The binder covers a largely hydrophobic surface on the PX domain of human phospholipase D1, where aromatic and aliphatic side chains run from a helix into a proline-rich stretch, with polar and basic residues around them. The structures and binding outcomes described here all come from computation, and none has been measured.

Target sequence: IKAQVLEVERFTSTTRVPSINLYTIELTHGEFKWQVKRKFKHFQEFHRELLKYKAFIRIPIPTRRHTFRRQNVREEPREMPSLPRSSENMIREEQFLGRRKQLEDYLTKILKMPMYRNYHATTEFLDISQLS

Starting nanobody: QVQLVESGGGLVQPGGSLRLSCAASGRDVNLFSSYILAWFRQAPGQGLEAVATISASGDSTYYADSVKGRFTISRDNSKNTLYLQMNSLRAEDTAVYYCAARRASSPYLVYWGQGTLVTVSS

Predicted complex (target, then binder):
Amino acid sequence: IKAQVLEVERFTSTTRVPSINLYTIELTHGEFKWQVKRKFKHFQEFHRELLKYKAFIRIPIPTRRHTFRRQNVREEPREMPSLPRSSENMIREEQFLGRRKQLEDYLTKILKMPMYRNYHATTEFLDISQLS
Amino acid sequence: QVQLVESGGGLVQPGGSLRLSCAASGRDVNLFSSYILAWFRQAPGQGLEAVATISASGDSTYYADSVKGRFTISRDNSKNTLYLQMNSLRAEDTAVYYCAARRASSPYLVYWGQGTLVTVSS
Repeated sequence: IKAQVLEVERFTSTTRVPSINLYTIELTHGEFKWQVKRKFKHFQEFHRELLKYKAFIRIPIPTRRHTFRRQNVREEPREMPSLPRSSENMIREEQFLGRRKQLEDYLTKILKMPMYRNYHATTEFLDISQLS
Repeated sequence: QVQLVESGGGLVQPGGSLRLSCAASGRDVNLFSSYILAWFRQAPGQGLEAVATISASGDSTYYADSVKGRFTISRDNSKNTLYLQMNSLRAEDTAVYYCAARRASSPYLVYWGQGTLVTVSS
């Protein structure tokens, strides 16, 4: 599965908060393509879910014979990629291309690690179950 | 879908005891007995630390070295509840404690509670 961040759309919120950036993510799997739209706060929430998941799968799993196994021991996790730290309000329109590339690189790294690609938060964030 | 809610946190003096509870509810709560359950904690400014785990049947447990002999994890599948008995508490045990659940057969779905604060201070 490949991910590309094709667009960013800036909206003025109907609340007291300033503009909100909405990112269009295109997913490709074989001949299938689909799109999801996500705010940066959704990326932040997703990232937090992955960090919690990483913590759980690293603990030993008890067995009846007192043997302990880490979940998904065959797959060694790479370093978790980080999200861009700049505030969404600080991103000017001329910087949108760079922001799109940062988020695209983040998703590309996540999708290269099967343990994270298969995690339910990932399939929900990228709407992968739509292929079924 | 399972929801987890922790309770029993609070302020306690060093050497004291607390018992944490984690109640499971929701649409799939009848599958509670199929879940591996765990307690995690996060101290201020620190990462998430695994404290203890318990198998679905309750027959097998694991403890972090820092809590062995002081903490006891247990479960009551008839009440859909996970427990952590914490004895001989120390200042370094101060943290937000989280319960977590996942099925042994399905590693890609994990449920987390919101946490309960334990403060150990004189």

Residues are numbered sequentially along each chain, not by an antibody scheme. Each mutant is built from and compared with the reference, meaning the best design so far.

## Mutant 1: Gly58→Asp

Binder Gly58 lies in CDR2, and its contacts are unknown because the starting design cannot be placed reliably on the target. For Gly58→Asp, the predicted result is a large gain in binding, and the mutant becomes the reference.

Asp58 rests against target Arg64, forms a salt bridge with it and hydrogen bonds to its backbone. A carboxylate paired with this basic residue probably gives CDR2 an anchor that glycine cannot supply.

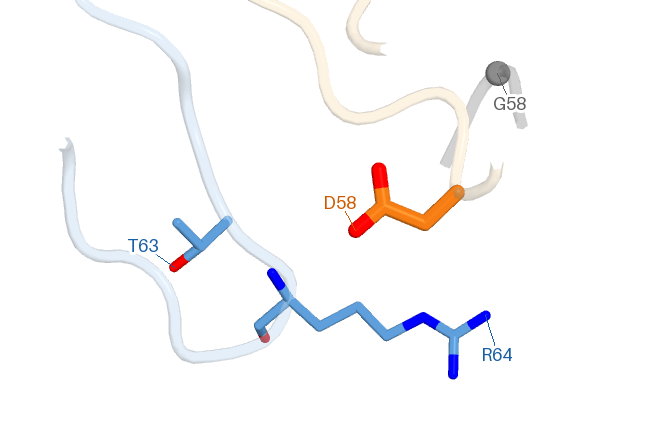
Gly58→Asp, with the old binder laid onto the new pose, the old residue in gray, the new side chain in orange and target Thr63 and Arg64 in blue. Dashes in these pictures mark polar contacts in a single prediction; the text goes by what most predictions agree on, which may be fewer bonds.

## Mutant 2: Arg103→Leu

Binder Arg103, in CDR3, has no lasting contact with the target. Arg103→Leu is expected to weaken the complex, so arginine stays.

Leu103 finds no partner either. Elsewhere, binder Ile36 and Ala50 lose their packing against target Phe56 and Ile59, respectively, while binder Ala38, Thr53 and Asp58 pick up contacts. These shifts do not clearly explain the loss, which may reflect a change in loop shape.

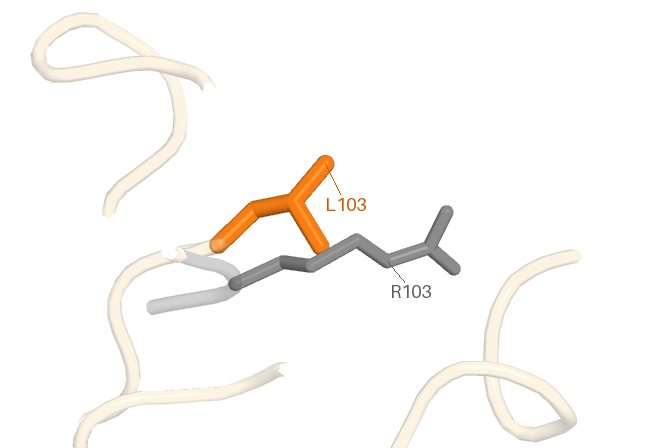
Arg103→Leu, with no target residue near enough to draw.

## Mutant 3: Thr53→Val

Binder Thr53, in CDR2, sits against target Ile59. Modelled binding after Thr53→Val remains comparable, and the reference is unchanged.

Val53 touches the same isoleucine. Binder Asp58 loses its hydrogen bond to the target backbone, while the backbone of binder Val110 gains one to target His120. Valine is about the size of threonine, so removing the hydroxyl without adding reach appears to achieve little.

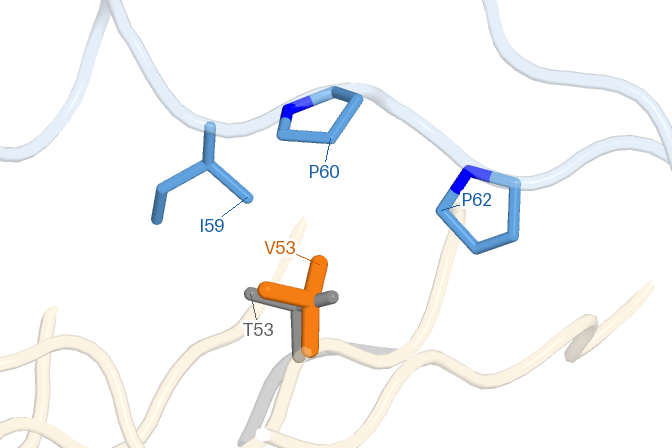
Thr53→Val beside target Ile59, Pro60 and Pro62.

## Mutant 4: Arg102→Ala

Binder Arg102, in CDR3, leans on target Phe56 and hydrogen bonds to target Gln71. Built from the reference, the Arg102→Ala mutant is predicted to bind neither more strongly nor more weakly, and is not kept.

Ala102 still meets Phe56 but cannot make the side-chain hydrogen bond. New hydrogen bonds, from the backbone of binder Pro107 to target Asn72 and from binder Tyr108 to target Arg74, may compensate.

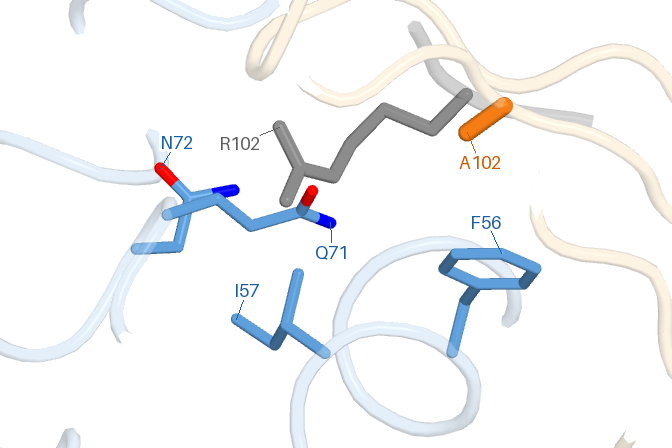
Arg102→Ala with target Phe56, Ile57, Gln71 and Asn72.

## Mutant 5: Asp58→Trp

Binder Asp58 holds target Arg64 through packing, a salt bridge and a hydrogen bond to its backbone. By the model's reckoning, the Asp58→Trp mutant is probably a weaker binder than the reference, and aspartate stays.

Trp58 lies against Arg64 but makes neither polar interaction. Aromatic rings can pair well with arginine, yet here bulk seems a poor replacement for an opposite charge.

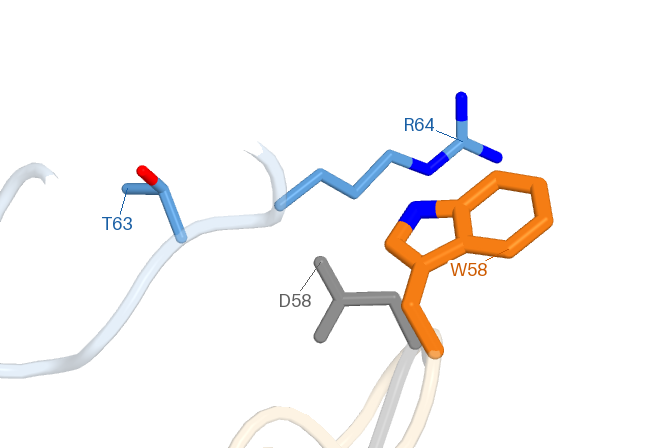
Asp58→Trp beside target Thr63 and Arg64.

## Mutant 6: Thr61→Ile

Binder Thr61, in CDR2, only grazes target Pro62. Computed binding for Thr61→Ile comes out level with the reference, which stands.

Ile61 is just as marginal to the interface, which likely leaves its extra hydrophobic surface unused. Binder Ile36 loses touch with target Ile61, and binder Asp58 keeps only its salt bridge to target Arg64, at no evident cost.

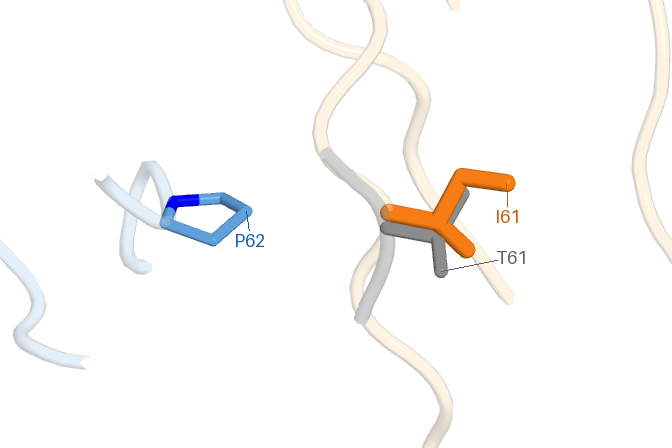
Thr61→Ile near target Pro62.

## Mutant 7: Arg102→Gly

This substitution removes the whole side chain with which binder Arg102 reaches target Phe56 and Gln71. Arg102→Gly is expected to leave the strength of the complex about the same, and is not carried forward.

Gly102 only brushes Phe56, and binder Trp112 loses contact with that ring. The backbone of binder Val110 gains a hydrogen bond to target His120. As with alanine, this version of CDR3 seems able to adjust to losing the arginine.

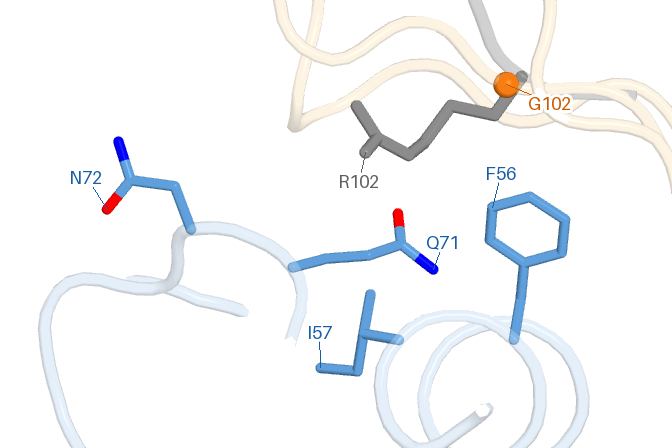
Arg102→Gly with target Phe56, Ile57, Gln71 and Asn72.

## Mutant 8: Tyr108→Leu

Binder Tyr108, in CDR3, spreads across target Met115, Asn118 and Tyr119, and its backbone hydrogen bonds to that of target His120. The Tyr108→Leu mutant is predicted to be the weaker binder, so tyrosine is retained.

Leu108 keeps only the contact with Asn118, and the backbone bond is gone. The broad ring probably both covers this patch and positions the main chain. New packing between binder Pro107 and target Val73 apparently does not make up for it.

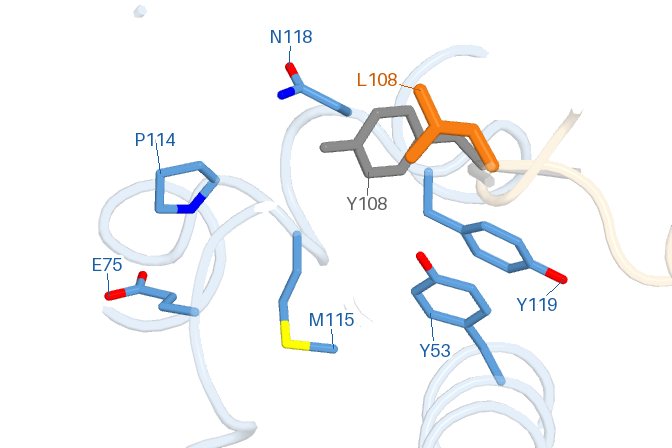
Tyr108→Leu among target residues including Met115, Asn118 and Tyr119.

## Mutant 9: Asp28→Glu

Binder Asp28, in CDR1, makes no consistent contact with the target. The model rates the Asp28→Glu mutant as about as good a binder as the reference, which stays in place.

Glu28 also remains unengaged, although the backbone of binder Ala104 gains a hydrogen bond to target Asn72. Keeping the same charge at a position outside the interface plausibly matters little.

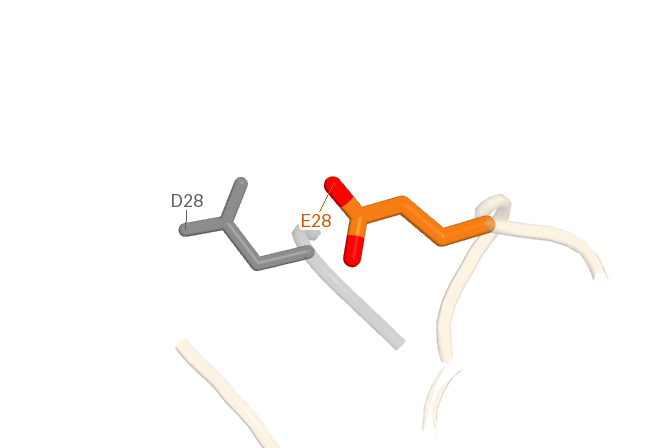
Asp28→Glu, with the old binder laid onto the new pose and no target residue close enough to show.

## Mutant 10: Thr53→Leu

In the reference, binder Thr53 touches only target Ile59. For Thr53→Leu, the predicted result is a slight gain in binding, and this mutant becomes the reference.

Leu53 reaches target Ile59, Ile61 and Pro62. Binder Ala38 now meets target Phe56, while binder Asp58 gives up its hydrogen bond to the target backbone. Since valine makes no difference here, the benefit likely comes from leucine's longer reach into the nonpolar patch.

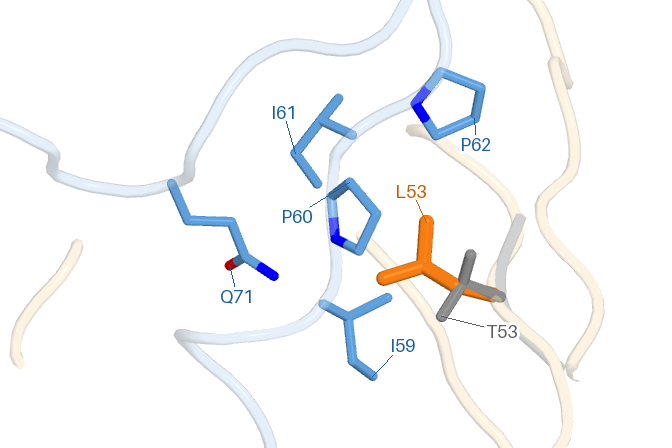
Thr53→Leu with target Ile59, Pro60, Ile61, Pro62 and Gln71.

## Mutant 11: Asp58→Gly

Binder Asp58, now accompanied by Leu53, retains its packing and salt bridge with target Arg64. Modelled binding deteriorates after Asp58→Gly, so aspartate is kept.

Gly58 has no stable contact. Binder Leu53 slips off target Ile61 and Pro62, and binder Ile36 also leaves Ile61, although binder Ser60 and Arg102 gain hydrogen bonds to the target backbone. The salt bridge may therefore also help to seat the neighbouring hydrophobic residues.

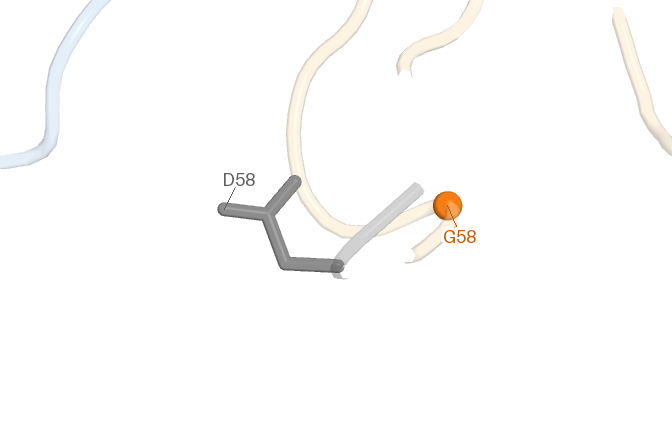
Asp58→Gly, with the old binder laid onto the new pose and no target residue within drawing range.

## Mutant 12: Pro107→Leu

Binder Pro107, in CDR3, engages the target through a hydrogen bond between its backbone and target Tyr53. Set against the reference, the Pro107→Leu mutant is predicted to be the slightly stronger binder, and takes its place.

Leu107 preserves that bond and adds packing against target Ile57 and Asn72. The longer side chain probably covers surface that proline cannot reach, and the backbone bond does not seem to need proline's rigidity.

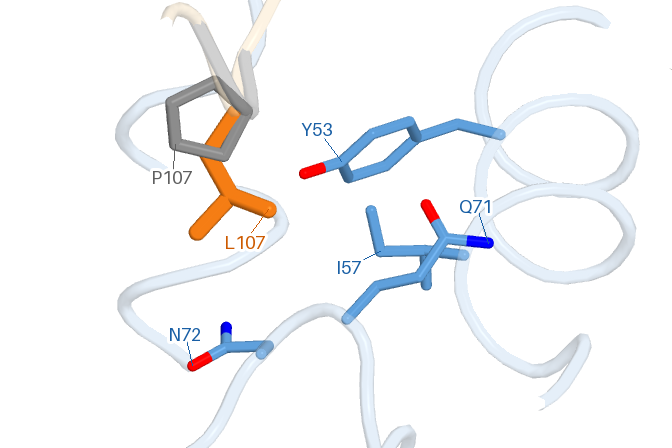
Pro107→Leu with target Tyr53, Ile57, Gln71 and Asn72.

## Mutant 13: Val110→Phe

Binder Val110, in CDR3, nestles against target Tyr53 and Phe56. By the model's reckoning, the Val110→Phe mutant binds more weakly than the reference, and valine stays.

Phe110 keeps those partners, adds target Lys52 and Tyr119, and hydrogen bonds through its backbone to target His120. Across the interface, however, binder Tyr62 loses target Pro60 and Phe68, and binder Asp58 loses its packing against target Arg64. The larger ring may shift the nanobody, gaining local contact at the expense of CDR2.

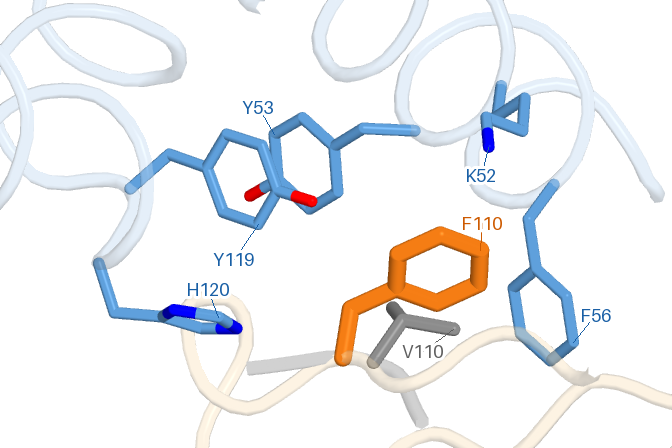
Val110→Phe among target Lys52, Tyr53, Phe56, Tyr119 and His120.

## Mutant 14: Arg102→Gly

With Leu53 and Leu107 in the binder, its Arg102 lies against target Phe56 and Ile57 and hydrogen bonds to target Gln71. Computed binding for Arg102→Gly shows a loss relative to the reference, so arginine remains.

Gly102 scarcely reaches Phe56, and binder Leu107 loses its hold on target Ile57. The same substitution is neutral in mutant 7, so its effect depends on the surrounding sequence. Arg102 may now support the packing of Leu107, although the two references also differ at binder position 53.

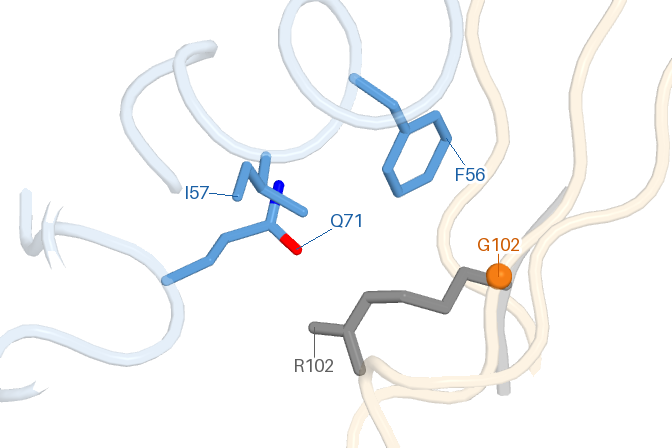
Arg102→Gly beside target Phe56, Ile57 and Gln71.

## Mutant 15: Ile36→Val

Binder Ile36, in CDR1, bridges target Phe56 and Ile61. Ile36→Val is expected to leave binding essentially unchanged, and is not adopted.

Val36 reaches both residues, which suggests that isoleucine's extra carbon is dispensable. Binder Asp58, Ser60 and Arg102 each lose some packing without an apparent penalty.

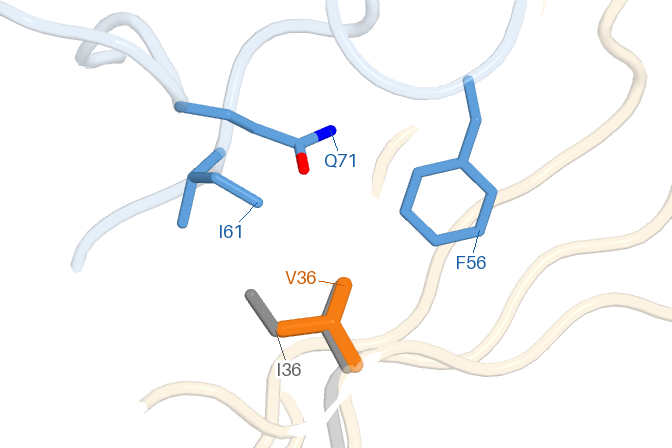
Ile36→Val with target Phe56, Ile61 and Gln71.

## Mutant 16: Leu109→Gln

Binder Leu109, in CDR3, rests on target His120. Predicted binding after Leu109→Gln remains comparable, and the reference keeps leucine.

Gln109 maintains the packing and adds a hydrogen bond to His120. Binder Val110 gains contact with target Tyr119, while binder Tyr62 loses target Phe68. The new bond may do little more than repay the cost of taking the amide out of water.

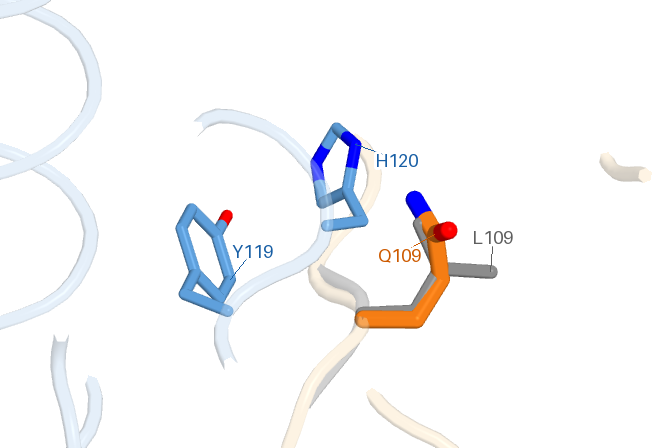
Leu109→Gln beside target Tyr119 and His120.

## The best design

The best design is mutant 12, which carries Gly58→Asp + Thr53→Leu + Pro107→Leu. It is predicted to bind far better than the starting nanobody, and its interface is modelled with confidence.

Final sequence: QVQLVESGGGLVQPGGSLRLSCAASGRDVNLFSSYILAWFRQAPGQGLEAVALISASDDSTYYADSVKGRFTISRDNSKNTLYLQMNSLRAEDTAVYYCAARRASSLYLVYWGQGTLVTVSS

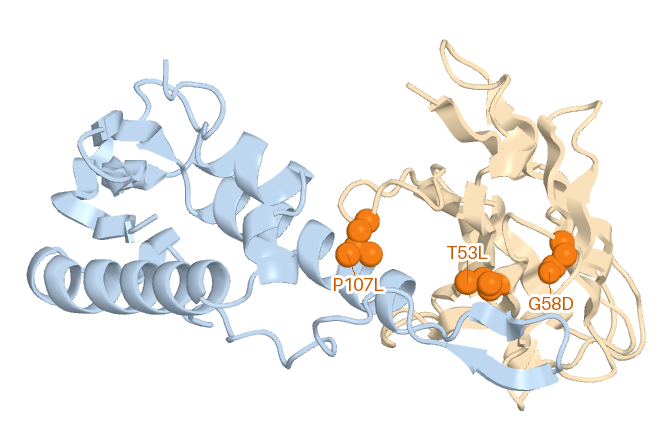
The whole final complex, with the target in pale blue, the binder in pale orange and the side chains that differ from the start as orange spheres.

## What this target wants

The predictions favor, above all, an acidic side chain at binder position 58, where aspartate pairs with target Arg64. Smaller gains come from leucine at binder position 53, spanning target Ile59, Ile61 and Pro62, and at binder position 107, reaching target Ile57 and Asn72. They also favor the ring of binder Tyr108 across target Met115, Asn118 and Tyr119, and a compact valine at binder position 110.

In the modelled core, binder Ile36, Ala38, Phe40, Ala100, Arg102 and Val110 surround target Phe56, while binder Tyr62 covers the proline-rich stretch. Of these, Ala38, Phe40, Tyr62 and Ala100 are untested by substitution. Binder positions 28, 36, 61 and 109 each tolerate the alternative tried, without predicted benefit.

In the binder, the predictions argue against glycine, and probably tryptophan, at 58, against leucine at 108, and against leucine at 103, even though that position has no lasting target contact. They also disfavor glycine at 102 once Leu53 and Leu107 are present, and phenylalanine at 110, where added local contact comes with poorer packing by CDR2.